Minibinder design against a bacterial stabilization protein

Target sequence: MKLRYTLPALADLDSILTYVAEASPRGAARVQQRIQHVIDLLLTHPEIGLRTDDPDIRRLTTTPYPFLVFYEIGNEEIIIHAIRHGARDPGGMPGSHGSI

Starting minibinder: MSKKEVNDLFKIFLELLMKYAGESSTVDVSDLIVVLFSSPKAKVKLMKKIFKENLSVFPEKERKELIKIFEEVEKED

A model of the two together, with the target as the first chain:
């Protein structure tokens, strides 16, 4: 199972970790480790995420952090489409509801 | 190059790449994602990897400018 990021998803990840690092470098490291763990779970258990309004897109939380990983299950690959803060950037999310 | 300068460069680089390659383009960075934010050098290494894999999507002028920028960053100790 291969892992790929869309360019917006990579930009999302960079923005999140840069923002957290400004307040807490150790916090940024923890967030990065949690996101990595969640993505590792997707590579072994691709169907664990909740379905969105887009039939091709699922979402998975990074509990205890408020970030959502939006992804697609492709042919032998996982494609990360977005990583968003649940309350901060509701517009433009795959399967967006404009809230939560 | 400072951490802030590398972070700013990374944002600009991704914006240019999205402009020319399209937002739906994907990259394989799984072998580098763990180190993405560990140091400015690791982030530059990631940018150079993505740039080398996508050279043809950049207009010639911007491609040459990015080459110069990445060479200058490597000269700084």
């Amino acid at each position: 199972m291969k892992l790929r990021y869309t360019l917006p998803a990579l930009a999302d990840l960079d923005s999140i970790l840069t923002y957290v690092a400004e307040a807490s470098p150790r916090g940024a490291a923890r967030v990065q480790q949690r996101i990595q763990h969640v993505i590792d779970l997707l590579l072994t258990h691709p169907e664990i995420g909740l379905r969105t309004d887009d039939p091709d897109i699922r979402r998975l939380t990074t509990t205890p952090y408020p970030f959502l990983v939006f992804y697609e299950i492709g042919n032998e690959e996982i494609i990360i489409h977005a990583i968003r803060h649940g309350a901060r950037d509701p517009g433009g999310m795959p399967g967006s509801h404009g809230s939560i | 190059m400072s951490k802030k300068e590398v972070n700013d460069l990374f944002k600009i680089f991704l914006e240019l790449l999205m402009k020319y390659a399209g937002e739906s383009s994907t990259v394989d960075v799984s072998d580098l994602i763990v180190v993405l934010f560990s140091s400015p050098k690791a982030k530059v290494k990631l940018m150079k990897k993505i740039f080398k894999e996508n050279l043809s999507v950049f207009p010639e002028k911007e491609r040459k400018e990015l080459i110069k920028i990445f060479e200058e960053v490597e000269k700084e100790d």

The site on the stabilization protein combined a strand (K2 to T6) with helical surfaces around L7 to T18 and P25 to D40. The 77-residue binder began with its short strand paired against the target's, its first helix over target L7, P8, L10 and A11, and its second helix near target L13 and Q36. Binder K43 formed a salt bridge with target D14. All structures and effects on binding here were computed, and none was tested experimentally. Each trial modified the baseline, meaning the best design up to that point.

Trial 1. E23→K/S25→Y/D28→L/S30→K altered the binder's strand and flanking loops. E23 had rested on target P8, S25 had hydrogen-bonded backbone to backbone with target L7, and D28 and S30 had lain by target L3. The predicted consequence was much weaker binding. The variant could not be placed reliably, and no single substitution could be blamed.

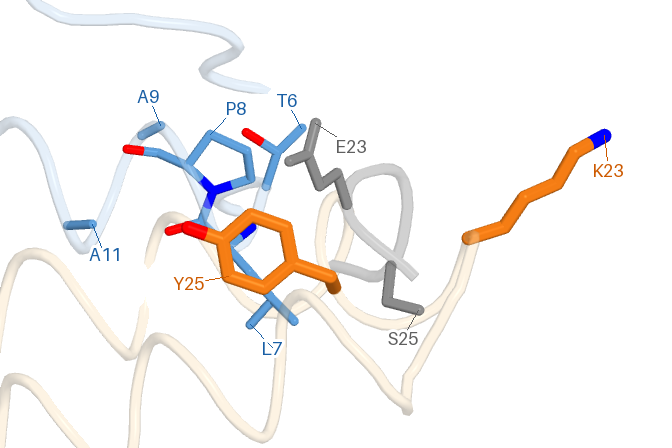
S25→Y and E23→K near target L7 and P8, with the variant laid onto the earlier pose, old side chains gray, new ones orange and target residues blue. Each close-up shows one of several predicted models, with close polar atoms joined by dashes; the text counts only contacts that most of the models share.

Trial 2. V27→L/V29→F enlarged a strand residue that paired with the backbone of target Y5 and a loop residue that leaned on Y5. Against the baseline, the variant likely tied on binding and was not kept. L27 retained the pairing and reached target L7, but F29 only grazed the target and binder T26 lost its backbone bond to target R4. Gains and losses may have cancelled.

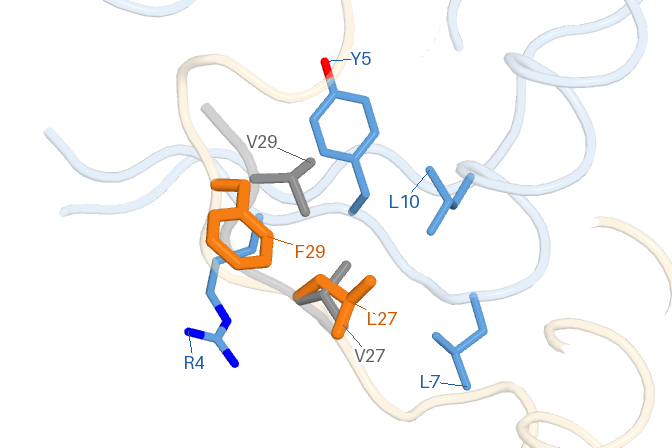
V27→L and V29→F beside target R4, Y5, L7 and L10.

Trial 3. M18→W/F37→H replaced a first-helix methionine covering target L7 and P8 and a second-helix phenylalanine against target L13 and L17. Versus the baseline, the variant was predicted to bind worse. Its position was uncertain. Tryptophan may have been too bulky, or histidine too polar for the leucines.

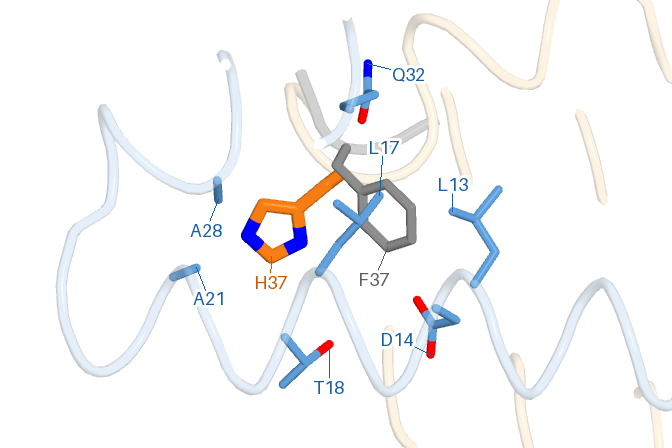
F37→H near target L13, L17 and Q32.

Trial 4. M18→F/E23→L changed two binder residues that touched target P8, with M18 also meeting target L7. With this pair, expected affinity fell sharply. No dependable complex emerged. Both aromatic replacements of M18 had now accompanied losses, suggesting that a flexible chain fitted better, though neither was tested alone.

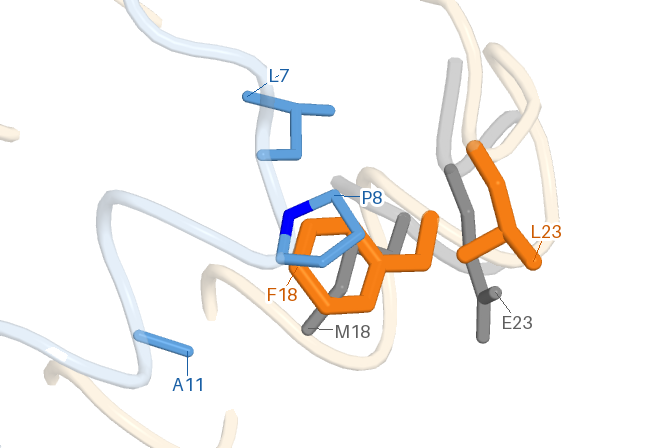
M18→F and E23→L by target L7, P8 and A11.

Trial 5. D28→E lengthened an acidic strand residue that had only brushed target L3 and R4. Modelled against the target, the variant showed a gain in affinity and became the baseline. E28 lay against target K2 and R4. The extra methylene probably helped it reach these basic side chains, although no salt bridge was seen.

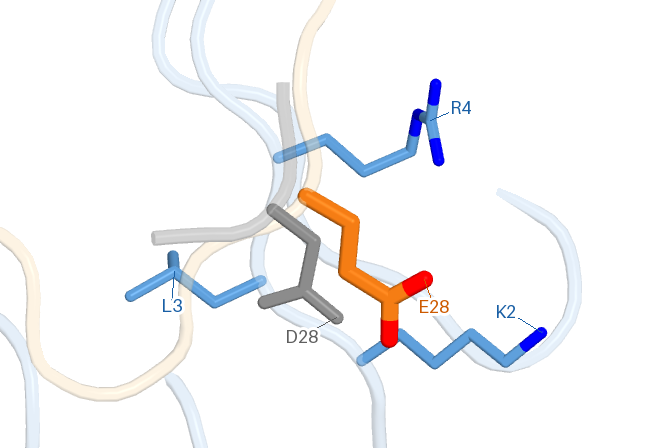
D28→E beside target K2, L3 and R4.

Trial 6. L14→Y replaced a first-helix leucine seated on target L10 and A11. The computed effect was weaker binding. Y14 hydrogen-bonded to the backbone of target L7 and touched L7 and A11, but no longer L10. The new bond apparently did not repay the lost fit between leucines.

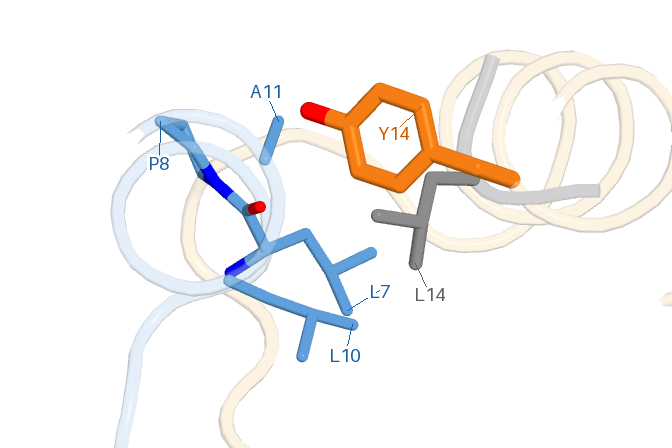
L14→Y among target L7, P8, L10 and A11.

Trial 7. L17→Q/E28→M changed a first-helix residue against target L7 and the glutamate against target K2 and R4. The variant likely lost to the baseline on binding. Q17 still met L7, while M28 kept only K2. A polar amide on a hydrophobic patch, or the missing acid near R4, could each have been costly.

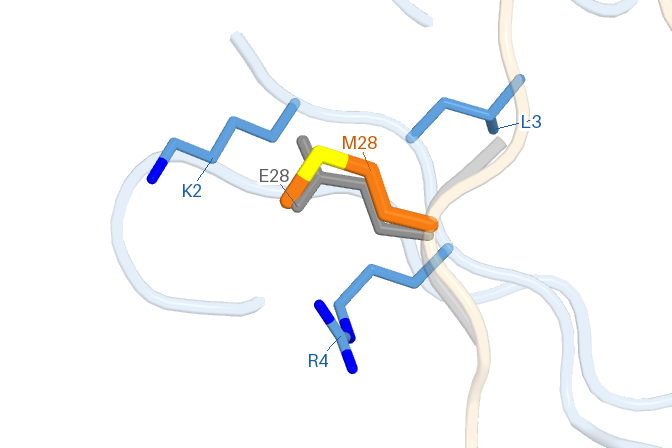
E28→M next to target K2, L3 and R4.

Trial 8. T26→D/E28→Y altered the binder's strand. T26 had hydrogen-bonded to target R4 and nestled along R4, Y5 and T6, while E28 had touched target K2 and R4. Relative to the baseline, modelled binding was far worse. The docking was unreliable. Aspartate favors strands less than threonine does and may have loosened the pairing, but tyrosine could also have contributed.

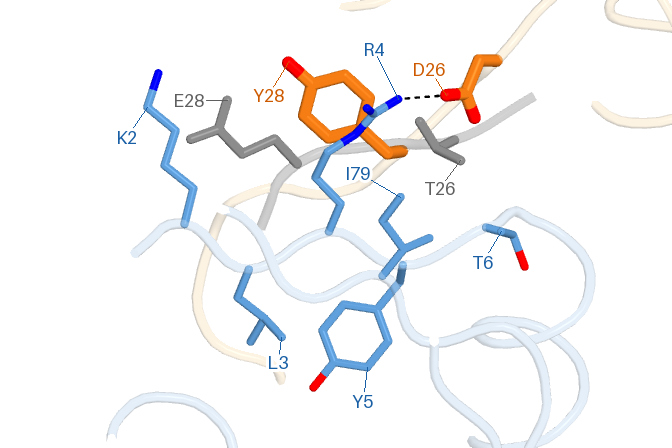
T26→D and E28→Y along target K2 to T6, with I79 nearby.

Trial 9. L14→G/G22→Q/E23→R/E28→D spanned the first helix, loop and strand. L14 had covered target L10 and A11, G22 had skimmed target L7, E23 had met target P8, and E28 had met target K2 and R4. With these substitutions, predicted affinity dropped steeply. No trustworthy arrangement was found. Glycine at 14, which removes a hydrophobic side chain and destabilizes helices, was a plausible but unproven cause.

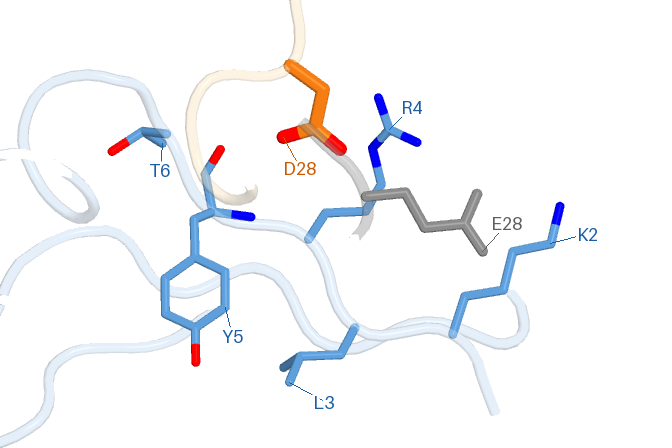
E28→D near target K2 to T6, with the variant laid onto the earlier pose.

Trial 10. E23→K/S25→R/E28→D/F37→G changed loop residues on target P8 and L7, the glutamate on target K2 and R4, and a phenylalanine that in this baseline only grazed target Q32. Modelled against the target, the variant showed essentially no change in affinity and was not kept. K23 and R25 preserved their predecessors' contacts, D28 made only faint ones, and binder V29 lost its backbone bond to target L3. Positions 23, 25 and 37 seemed tolerant, though opposing effects may have been hidden.

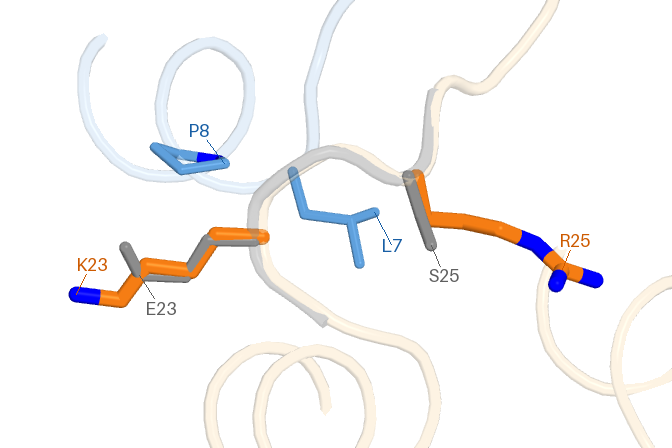
S25→R and E23→K beside target L7 and P8.

Trial 11. L36→K/F37→D put charges into the second helix, where L36 had lacked a lasting target contact and F37 had brushed target Q32. The predicted result was poorer binding. Both new residues merely skimmed Q32, and binder E28 lost target R4. The contacts explained little, though charges may have been unwelcome beside a largely hydrophobic surface.

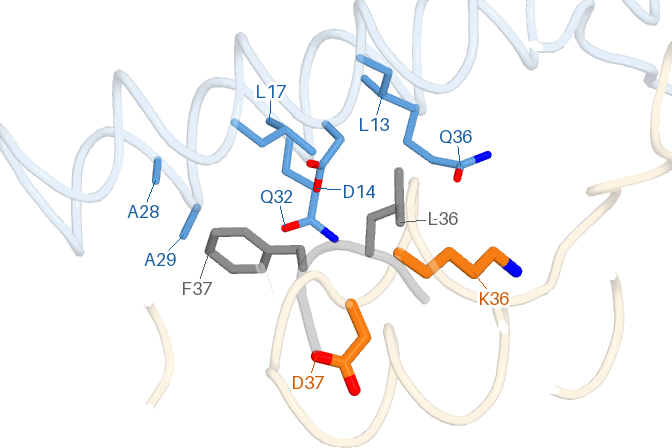
L36→K and F37→D near target L13, L17 and Q32.

Trial 12. S25→Y enlarged the loop residue that touched target L7 and bonded to its backbone. Against the baseline, it likely won on binding, and it was carried forward. Y25 made the same contacts, so they did not explain the gain, although the ring may have covered L7 more fully. Tyrosine here was evidently not enough by itself to cause the loss in trial 1.

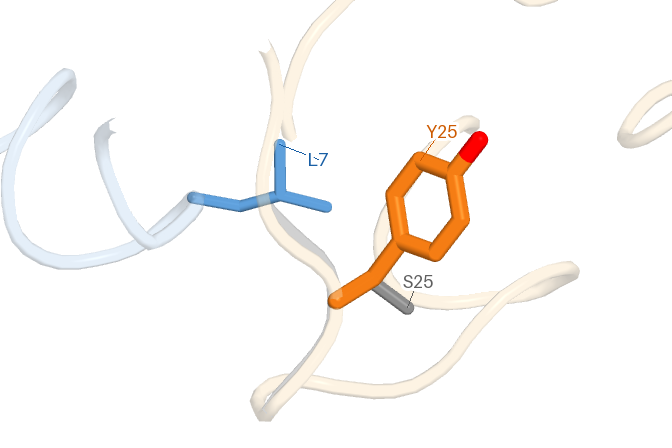
S25→Y beside target L7.

Trial 13. L46→F enlarged a third-helix residue with no persistent target contact. Versus the baseline, the variant was computed to bind worse. F46 reached target L10, and binder V34 gained target Q36. These added contacts did not account for the loss.

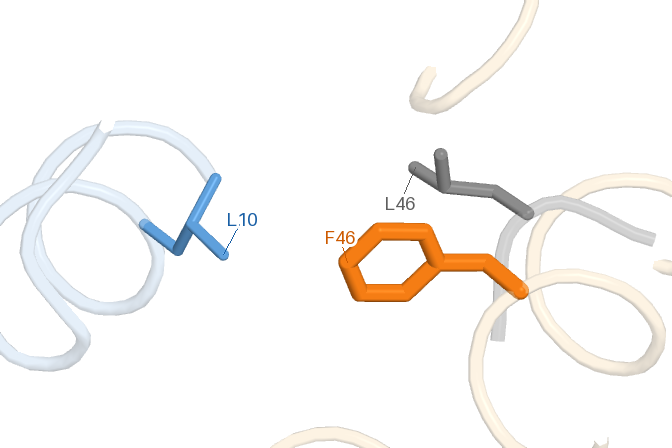
L46→F near target L10.

Trial 14. L17→F/V29→A/S30→K/I33→P touched several parts of the interface. L17 had met target L7, V29 had paired with target L3 and touched Y5 and L10, S30 had grazed target L3, and second-helix I33 had lain on target L13, I35 and I39. With this set, expected affinity increased, giving a new baseline. F17 stayed on L7, A29 kept the pairing and Y5, and K30 made no lasting contact. P33 met target L13, Q32, I35 and Q36. Proline near the start of the helix may have helped seat it, but no substitution was isolated.

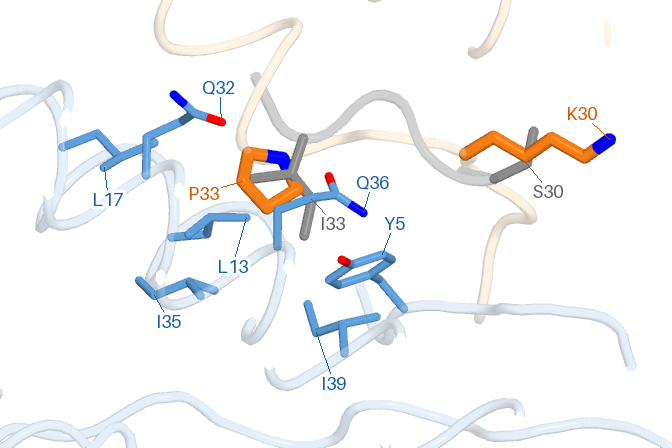
I33→P and S30→K with target Y5, L13, Q32, I35 and Q36.

Trial 15. L32→A shortened a second-helix leucine lodged among target Y5, L10 and L13. Modelled against the target, the variant showed a large loss in affinity. A32 reached only Y5, and binder P33 lost target L13, Q32 and I35. Small gains at binder A29 and V34 did not compensate. The leucine probably filled a hydrophobic hollow and held its neighbor in place.

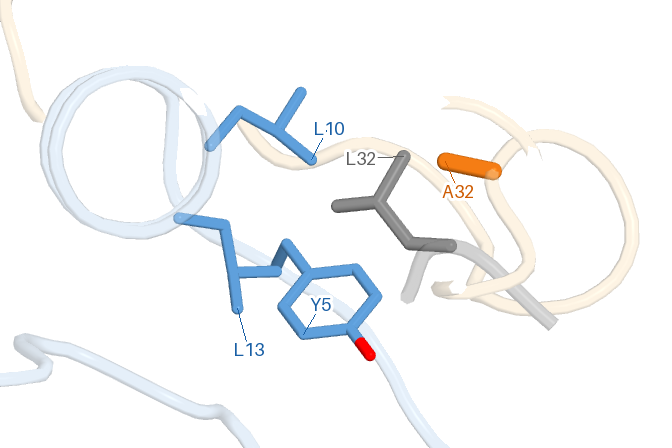
L32→A among target Y5, L10 and L13.

Trial 16. E23→I/V27→F/E28→I/P33→Q replaced residues that touched target P8, paired with target Y5, now only brushed target K2 to R4, and sat among target L13, Q32, I35 and Q36, respectively. The computed consequence was far weaker binding. I23 kept P8, F27 added contacts with target Y5, L7 and L10, and I28 met R4. However, Q33 only skimmed target Q36, and binder V34 lost it. The second helix's loosened hold was a likely, though not isolated, cause.

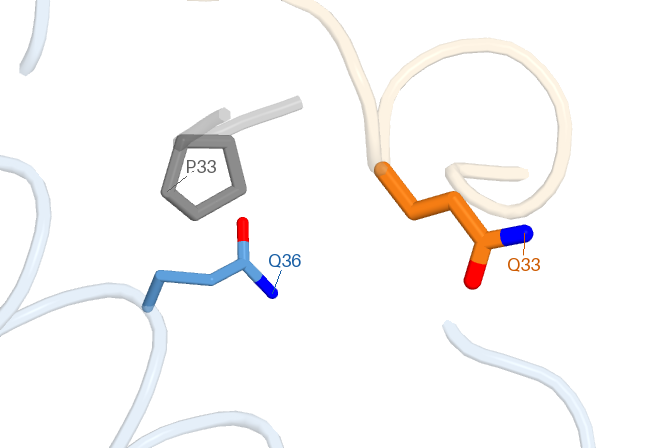
P33→Q near target Q36, with the old binder laid onto the new pose.

Trial 17. K45→E/L46→F changed adjacent third-helix residues, neither in regular contact with the target. Against the baseline, the pair likely won on binding and was kept. E45 stayed off the target, while F46 touched target L10, as in trial 13. The opposite outcome could have come from E45 or from the substitutions adopted in trial 14, and the contacts did not settle which.

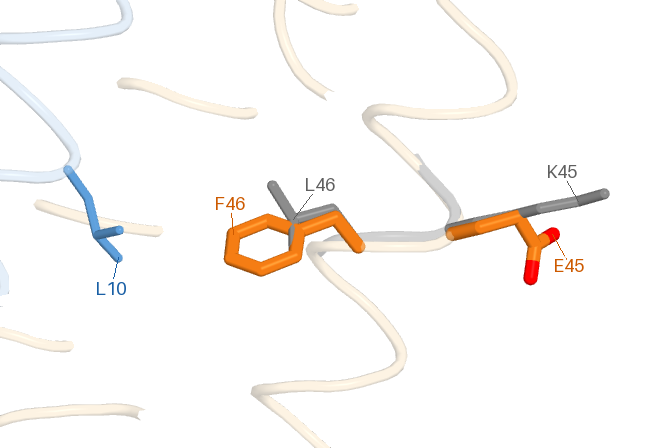
K45→E and L46→F near target L10.

The best design carried L17→F/S25→Y/D28→E/V29→A/S30→K/I33→P/K45→E/L46→F. It had a confidently modelled interface and was predicted to bind far better than the start.

Final minibinder: MSKKEVNDLFKIFLELFMKYAGESYTVEAKDLPVVLFSSPKAKVEFMKKIFKENLSVFPEKERKELIKIFEEVEKED

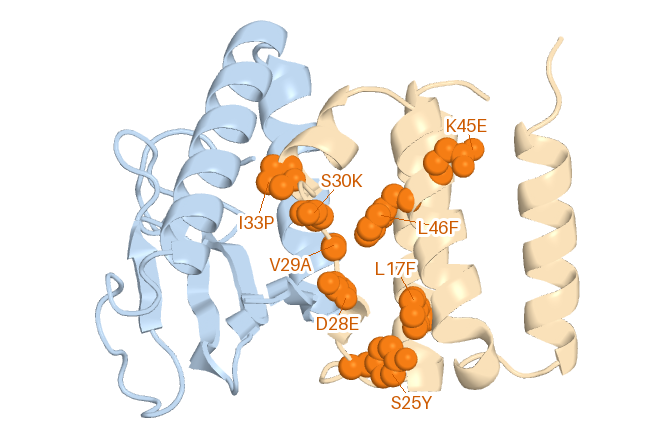
The final complex, with the target pale blue, the binder pale orange and side chains that differ from the start as orange spheres.

The predictions favored a binder that paired its backbone with target L3, Y5 and L7 and covered the adjoining hydrophobic face. Leucine at binder 32, against target Y5, L10 and L13, and at 14, against target L10 and A11, each beat the alternative tested alone. Tyrosine at 25 beside target L7 and glutamate at 28 near target K2 and R4 each helped alone, though the glutamate's contacts later faded. With less direct support, the predictions favored threonine at 26, hydrophobic residues at 17 and 18 over target L7, and proline at 33. The salt bridge from binder K43 to target D14 remained but was never probed, and phenylalanine at 46 depended on context.

The changes to avoid were shrinking binder L32, putting tyrosine at 14 and, on the evidence of combined substitutions only, placing glycine at 14, aromatics at 18, aspartate at 26, glutamine at 17 or 33, or charges at 36 and 37. Extra contacts alone did not reliably improve predicted binding.